User: The target is a DsbA family oxidoreductase from Nocardioides.

Target sequence: MIIDIWADVAHLDSYLAKVAWESALAEWEHSDDVQIVWHSYQVDRPSTYDAHRLLHLAGTTGRGDVARELMMKSFVTEEESSTDRAVLLRLAGEAGLDPAAAEALLDSDEHGYDVRVDEATAAQIGFAEAPYLVIDRKYGVGGAQPTAVYLSALNYARDHENETPEERTASACGGACGSCGCGA

Starting nanobody, numbered sequentially along the chain: QVQLQESGGGLVQAGGSLRLSCAASGTTIGINWMGWYRQAPGKERELVAGIDSDGSTDYADSVKGRFTISRDNAKNTVYLQMNSLKPEDTAVYYCAVKLQIIDLLDPNRRYWGQGTQVTVSS

Predicted starting complex, target first:
Amino acid sequence: MIIDIWADVAHLDSYLAKVAWESALAEWEHSDDVQIVWHSYQVDRPSTYDAHRLLHLAGTTGRGDVARELMMKSFVTEEESSTDRAVLLRLAGEAGLDPAAAEALLDSDEHGYDVRVDEATAAQIGFAEAPYLVIDRKYGVGGAQPTAVYLSALNYARDHENETPEERTASACGGACGSCGCGA
Amino acid sequence: QVQLQESGGGLVQAGGSLRLSCAASGTTIGINWMGWYRQAPGKERELVAGIDSDGSTDYADSVKGRFTISRDNAKNTVYLQMNSLKPEDTAVYYCAVKLQIIDLLDPNRRYWGQGTQVTVSS
Repeated sequence: MIIDIWADVAHLDSYLAKVAWESALAEWEHSDDVQIVWHSYQVDRPSTYDAHRLLHLAGTTGRGDVARELMMKSFVTEEESSTDRAVLLRLAGEAGLDPAAAEALLDSDEHGYDVRVDEATAAQIGFAEAPYLVIDRKYGVGGAQPTAVYLSALNYARDHENETPEERTASACGGACGSCGCGA
Repeated sequence: QVQLQESGGGLVQAGGSLRLSCAASGTTIGINWMGWYRQAPGKERELVAGIDSDGSTDYADSVKGRFTISRDNAKNTVYLQMNSLKPEDTAVYYCAVKLQIIDLLDPNRRYWGQGTQVTVSS
């Protein structure tokens, strides 16, 4: 099972969702079958572009999860600036990134393409709420949700894993729909 | 497939009470937002009451203190208790669900029941 998550490291709801999602995985009996892919997304000002570029760098050495946790705590709970170079370099060091590589990244556009691809993919999905979670490229869950909703989404995706595209679309307009213009 | 079935409508005198029920199938009501809407002839459908997954409720100003939304997760059923009914409450009442889990091949987030008529006579 592949889970794609679009989230911003300076966004309160992205942090709340991360906490609730991690709790869901800790409880879910099939969590060993889950692969999580985090994607960059920018919600508000000030820009988190450089923070997200550092996250992509961290991911290349298996430090992505540690870096994301440190950044969210810094920007969301301690209200440190996501654009402050000294803050970014300190967090990179705490995450275990090579200091020279982190400085070189901030002096360049390294991993800028990776951030833009993630944001372009978000635009193609067209979700209205961040953070956004997609399970097996089939099911979406928008905004910060309680652990119970994420557990339900995991169970739903597993229970429906063998459904064909035809089966999934066969009930697009429920028989009880009073207005069968059941578009988005 | 998500289906919603309303019941409990009818004719009632002003000051009376009715309880509407909405049985859901094809989804779990406990994780979704559930609501009651109403539509009088020649008017737009309006939200009457909503209940979120955490149990928090919201009401239209015109029904506050008279109507109560509730749910029974074990029966997968949502209720609208309507007290102190007025002729102005005469409408078709619709149950609605807003899904939290969206199928990206079918991004429809809202499903509606067929409606139940409530008529309040003076």

Reply: All structures and binding effects here are computed predictions, not laboratory measurements.

User: After Ile101→Asp and Asn108→Gln in CDR3, how well does the nanobody bind?

Reply: Far less well, by prediction, so the start remains the running best. Ile101 rests against the target's helical Ser152, Ala153 and Tyr156, while Asn108 has no steady partner. The variant cannot be placed reliably, perhaps because burying a charge there is costly.

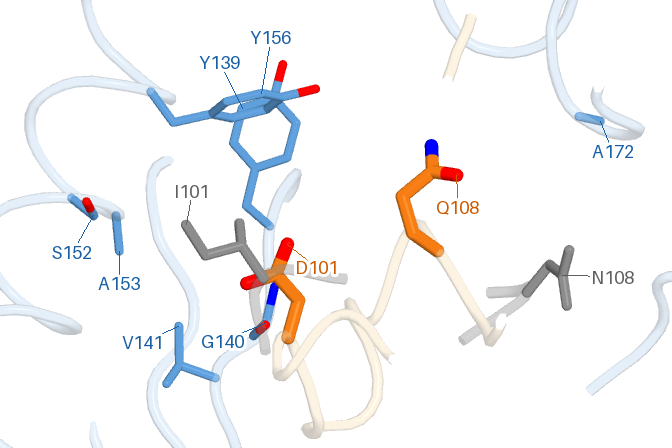
Ile101→Asp and Asn108→Gln overlaid on the earlier pose, with old side chains gray, new ones orange and target residues, including Tyr156, blue. The close-ups each come from a single predicted structure, whose polar contacts are dashed; the text counts only contacts that most of the models share.

User: Say we put Ser53→Ala into CDR2, with Leu99→Pro and Gln100→Ser in CDR3. Gain, loss, or no real change?

Reply: A predicted gain, and all three enter the running best. Ala53 finds a nonpolar partner in target Pro146, Ser100 gives up glutamine's hydrogen bond to target Gln145, and position 99 still makes no lasting contact. The binder shifts, bringing its Ile31 against target Ala148 and its Arg109 against target Ala172. The added packing may outweigh the lost bond.

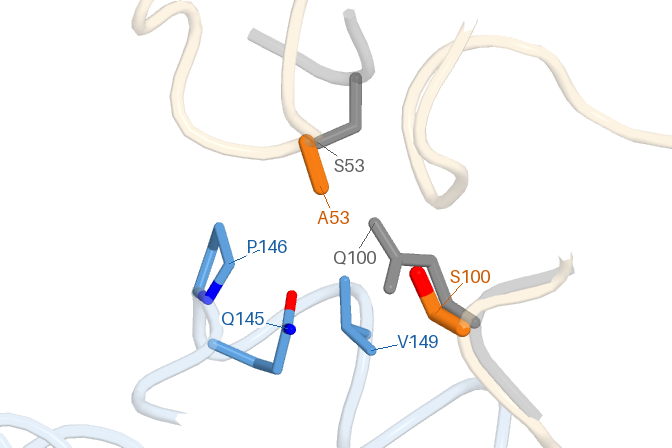
Gln100→Ser and Ser53→Ala with target Gln145, Pro146 and Val149.

User: Judge Ile31→Arg in CDR1 with Leu104→Tyr and Arg110→Phe in CDR3: does binding drop?

Reply: Yes, predicted binding drops, and none is kept. Arg31 hydrogen-bonds to target Ser152 but abandons nonpolar Ala148 and Val149. Tyr104 additionally reaches target Ile125, Tyr132 and Arg137, while position 110 stays peripheral. The binder moves, and its Leu105 leaves target Pro165 and Arg168, so the new contacts seem not to repay the lost packing.

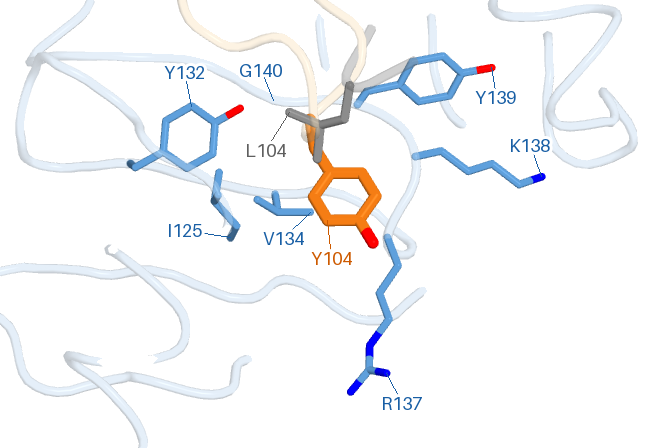
Leu104→Tyr with target Ile125, Tyr132, Val134 and Arg137 through Gly140.

User: What would you expect from Asp52→Asn in CDR2 and Ile102→Val in CDR3?

Reply: Expect stronger binding; both join the running best. Position 52 has no stable contact either way. Val102 retains the backbone hydrogen bond to target Gly140, and binder Ile101 now also meets target Tyr139. Valine suits strand pairing and its smaller size may help the loop settle, but either substitution could be responsible.

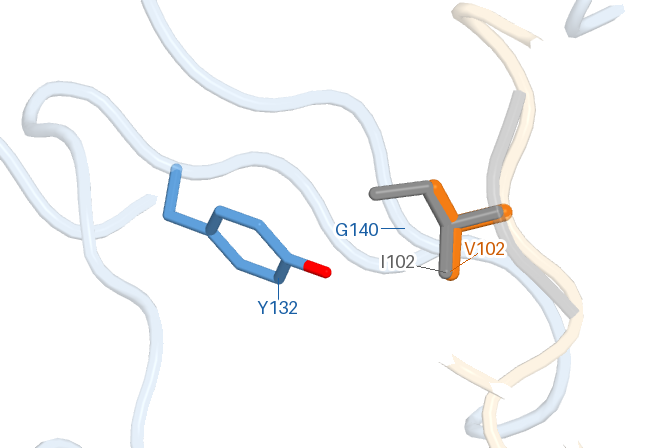
Ile102→Val with target Tyr132 and Gly140.

User: What do Asn52→Asp and Ser100→Asp do to binding?

Reply: They greatly weaken it in the model, and neither is kept. Position 52 remains out of contact. Ser100 skims target Gly140, Val141, Gln145 and Val149, whereas Asp100 brushes Lys138, Arg168 and Thr169 in an altered pose, and binder Leu105 loses target Thr169. The added negative charge may draw the loop out of place.

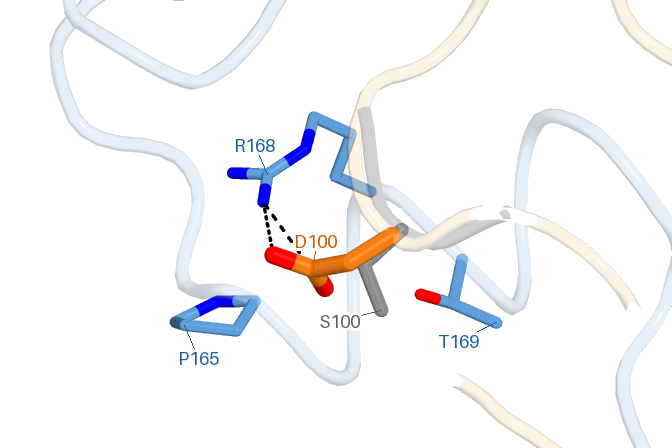
Ser100→Asp near target Pro165, Arg168 and Thr169, with the old binder overlaid on the new pose.

User: After Ile31→Leu, plus Leu104→Phe and Asp106→Pro in CDR3, how well does it bind?

Reply: Much less well, the prediction says, so the running best stands. Beforehand, Ile31 touches target Ser152, Leu104 pairs backbones with target Lys138, and Asp106 grazes target Ala172. No dependable arrangement emerges afterward. A bulky ring or rigid proline could distort CDR3, but that is conjecture.

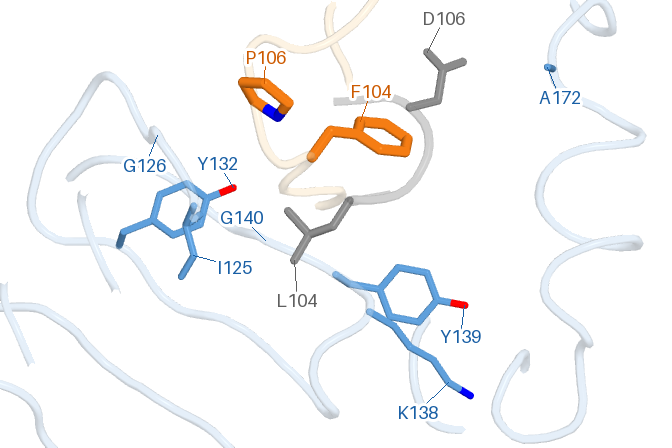
Leu104→Phe and Asp106→Pro overlaid on the earlier pose, near target Lys138, Tyr139 and Ala172.

User: Say we introduce Leu104→Val, Leu105→Asn and Asn108→Ser in CDR3. Gain, loss, or no real change?

Reply: A large predicted loss; none carries forward. Val104 keeps leucine's partners, and Ser108 loses only a glancing contact. However, Leu105 lies against target Pro165, Arg168 and Thr169, whereas polar Asn105 scarcely reaches Arg168. Binder Asp103 also leaves target Tyr139. Reduced packing is a plausible cause.

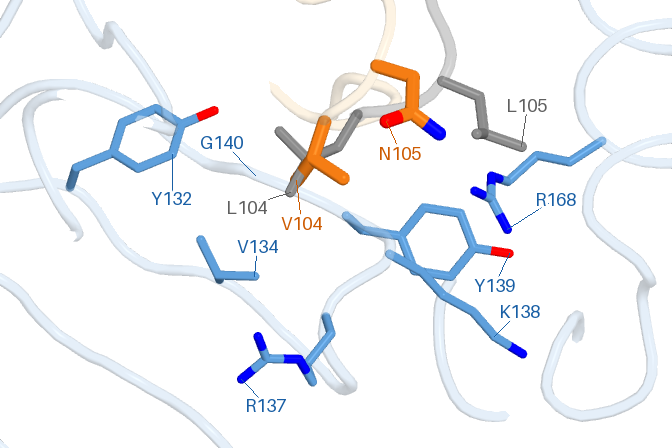
Leu104→Val and Leu105→Asn with target Val134, Lys138, Tyr139 and Arg168.

User: Judge the design with Ile101→Leu, Val102→Tyr and Leu104→Glu: does binding drop?

Reply: Yes, steeply in the prediction, and the design is discarded. The original residues link CDR3 to the target's Lys138–Gly140 strand and neighboring helix. The variant's placement is uncertain, though a charge beside nonpolar target Val134 and extra bulk at binder position 102 could both interfere.

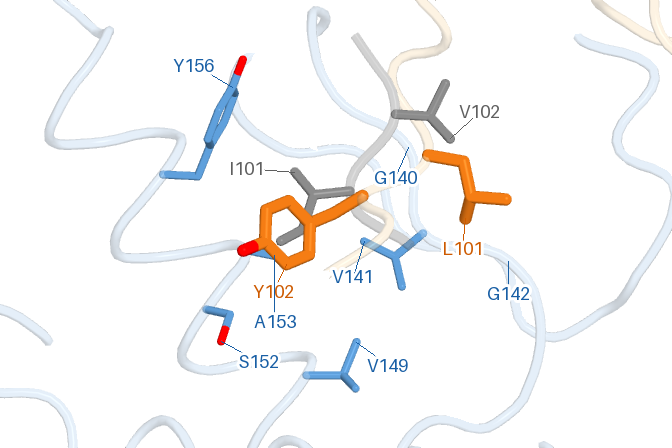
Ile101→Leu and Val102→Tyr with target Gly140, Val149, Ala153 and Tyr156.

User: What would you expect from Asp103→Glu and Leu105→Ile in CDR3?

Reply: Expect far weaker binding, leaving the running best unchanged. Glu103 preserves the salt bridge to target Arg168 and contact with Tyr139. But the binder shifts, and although its Val102 settles against target Gly140, Ile105 loses leucine's hold on target Pro165, Arg168 and Thr169. Length or branching apparently matters even when chemistry is conserved.

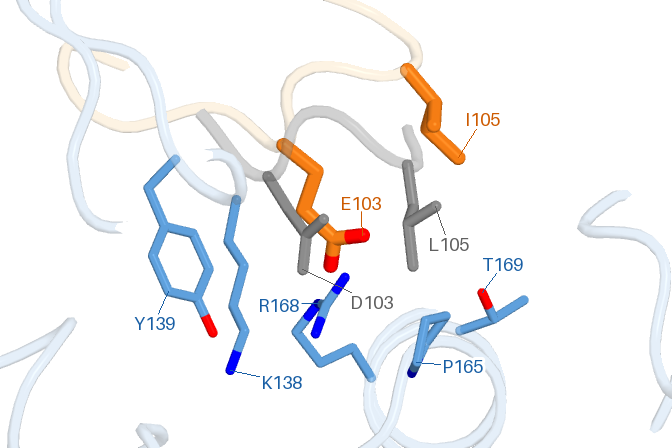
Asp103→Glu and Leu105→Ile with target Tyr139, Pro165, Arg168 and Thr169.

User: What do Ser100→Phe and Arg109→Lys in CDR3 do to binding?

Reply: They sharply weaken predicted binding, and both are dropped. Ser100 lightly touches the target around Gly140, while Arg109 hydrogen-bonds to target Ser171's backbone and leans on Ala172. With no trustworthy pose for the variant, crowding by phenylalanine and lysine's shorter reach are only possibilities.

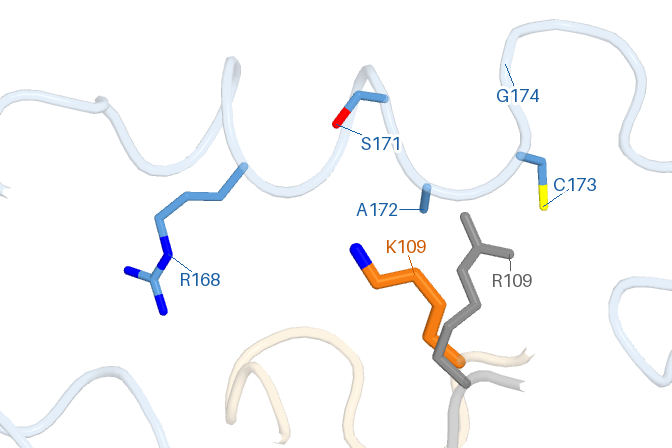
Arg109→Lys with target Arg168, Ser171 and Ala172.

User: After Ala53→Arg, Asn108→Ala and Arg109→Lys, how well does it bind?

Reply: Far less well, as modelled; the running best stays. Arg53 still meets target Pro146, and Ala108 sheds a faint contact with target Ala184. Lys109 remains on target Ala172 but loses the bond to Ser171. Arginine's broader hydrogen-bonding group may matter, though this design does not isolate it.

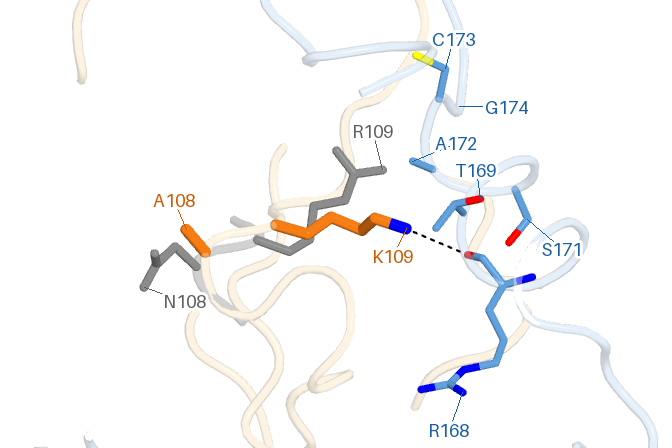
Arg109→Lys and Asn108→Ala with target Ser171, Ala172 and Cys173.

User: Say we make Asp103→Ser and Arg109→Tyr. Gain, loss, or no real change?

Reply: A heavy computed loss, so neither stays. Neutral Ser103 cannot form the salt bridge to target Arg168, and Tyr109 moves from target Ser171 and Ala172 onto that arginine. In the shifted pose, binder Leu104 gains target Tyr132, but binder Leu105 loses target Arg168 and Thr169. The lost polar links and packing may both contribute.

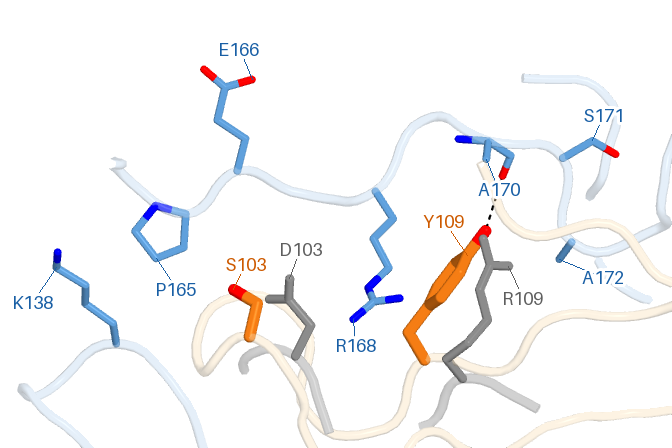
Arg109→Tyr and Asp103→Ser with target Arg168, Ser171 and Ala172.

User: Judge Ile101→Arg with Asp103→Gln: does binding drop?

Reply: Yes, it is predicted to fall a long way, and both are rejected. No reliable pose shows why. Presumably arginine suits isoleucine's site by target Tyr139, Ala153 and Tyr156 poorly, while glutamine lacks the charge to pair with target Arg168.

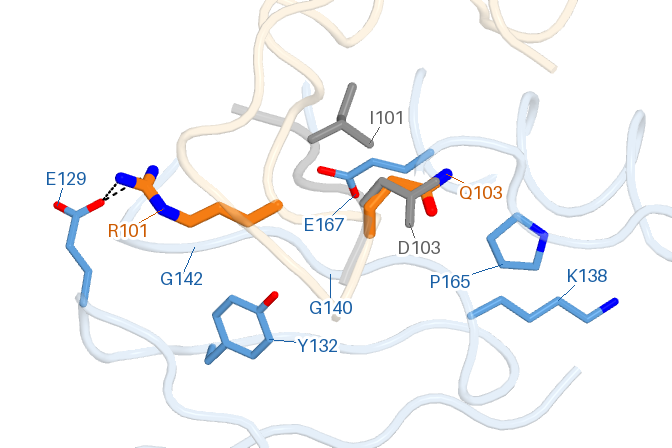
Ile101→Arg and Asp103→Gln with target Tyr132, Lys138 and Gly140.

User: What would you expect from Ser100→Ala and Val102→Ile?

Reply: Expect weaker binding, so serine and valine remain. Ala100 touches the target as lightly as serine does, and Ile102 keeps the backbone bond to target Gly140. Elsewhere, binder Leu104 loses target Tyr139 and binder Arg109 loses target Ala172, suggesting that small changes travel along the loop.

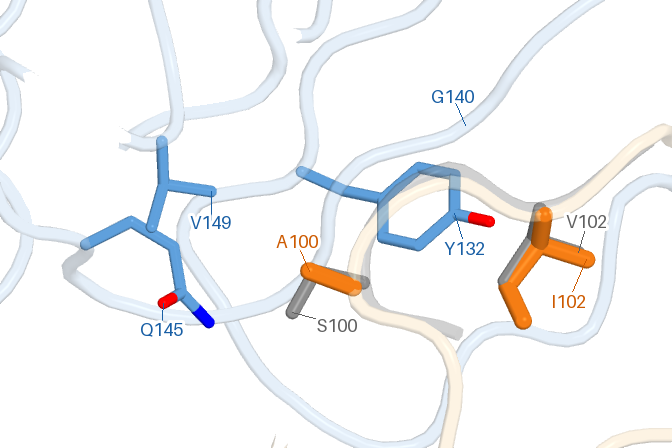
Val102→Ile and Ser100→Ala with target Tyr132, Gly140, Gln145 and Val149.

User: What do Ile101→Asp and Arg109→Leu do to binding?

Reply: They severely weaken modelled binding, and the running best holds. The new contacts are uncertain, but aspartate would put a charge into isoleucine's largely nonpolar site, and leucine's side chain cannot replace arginine's hydrogen bond to target Ser171.

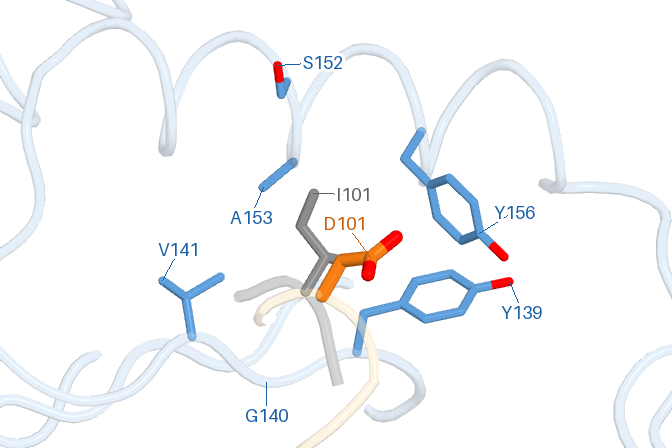
Ile101→Asp overlaid on the earlier pose, near target Tyr139, Ala153 and Tyr156.

User: After Gly30→Ser and Ile31→Leu in CDR1, how well does it bind?

Reply: Better, by prediction, making this the running best. Position 30 has no consistent contact before or after. Leu31 exchanges target Ser152 for Ala148 and Val149, plausibly a better hydrophobic match. The same leucine appears in an earlier losing design, so its companions evidently matter, and it cannot take sole credit.

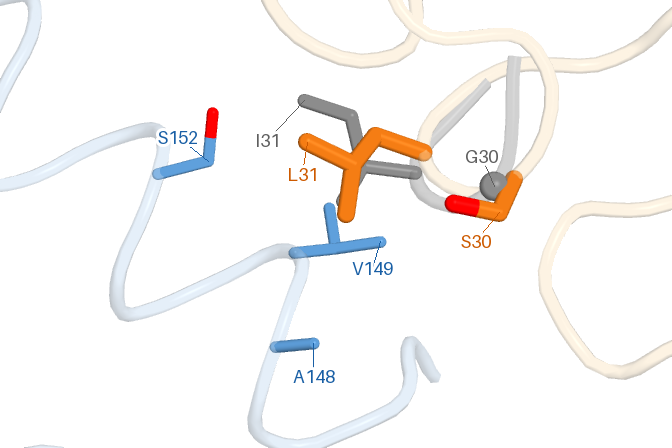
Ile31→Leu and Gly30→Ser with target Ala148, Val149 and Ser152.

User: Which design is best overall?

Reply: The one combining Gly30→Ser, Ile31→Leu, Asp52→Asn, Ser53→Ala, Leu99→Pro, Gln100→Ser and Ile102→Val. It is predicted to bind far better than the start, with a confidently modelled interface.

Its sequence: QVQLQESGGGLVQAGGSLRLSCAASGTTISLNWMGWYRQAPGKERELVAGINADGSTDYADSVKGRFTISRDNAKNTVYLQMNSLKPEDTAVYYCAVKPSIVDLLDPNRRYWGQGTQVTVSS

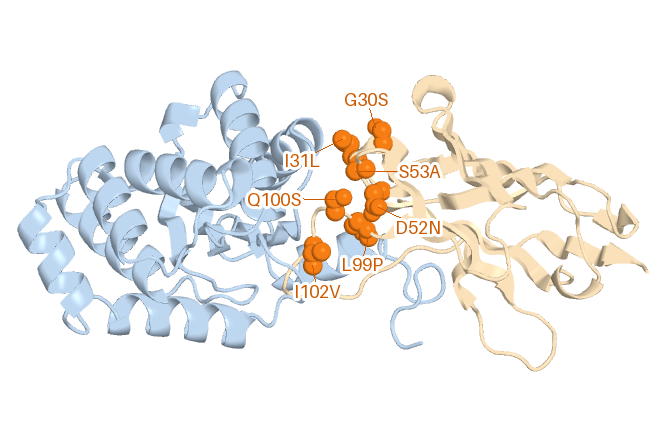
The final complex, with the target pale blue, the binder pale orange and side chains differing from the start as orange spheres.

User: What does this target want from a binder?

Reply: The predictions favor a CDR3 whose Val102 and Leu104 pair backbones with target Gly140 and Lys138. Around that pairing, they favor nonpolar Ile101 against target Tyr139, Ala153 and Tyr156, Leu104's side chain against target Val134, and Leu105 against target Pro165 and Arg168. Acidic Asp103 complements target Arg168, and Arg109 donates a hydrogen bond to target backbone, at Cys180 in the final design. Outside CDR3, nonpolar Leu31 covers target Ala148 and Val149, and small Ala53 meets target Pro146.

Because the substitutions come in groups, rules for single positions are inferences. Still, the predictions favor keeping binder position 100 small and neutral, and avoiding charge at 101 or 104, aromatic bulk at 104, and even conservative replacements of Asp103, Leu105 or Arg109.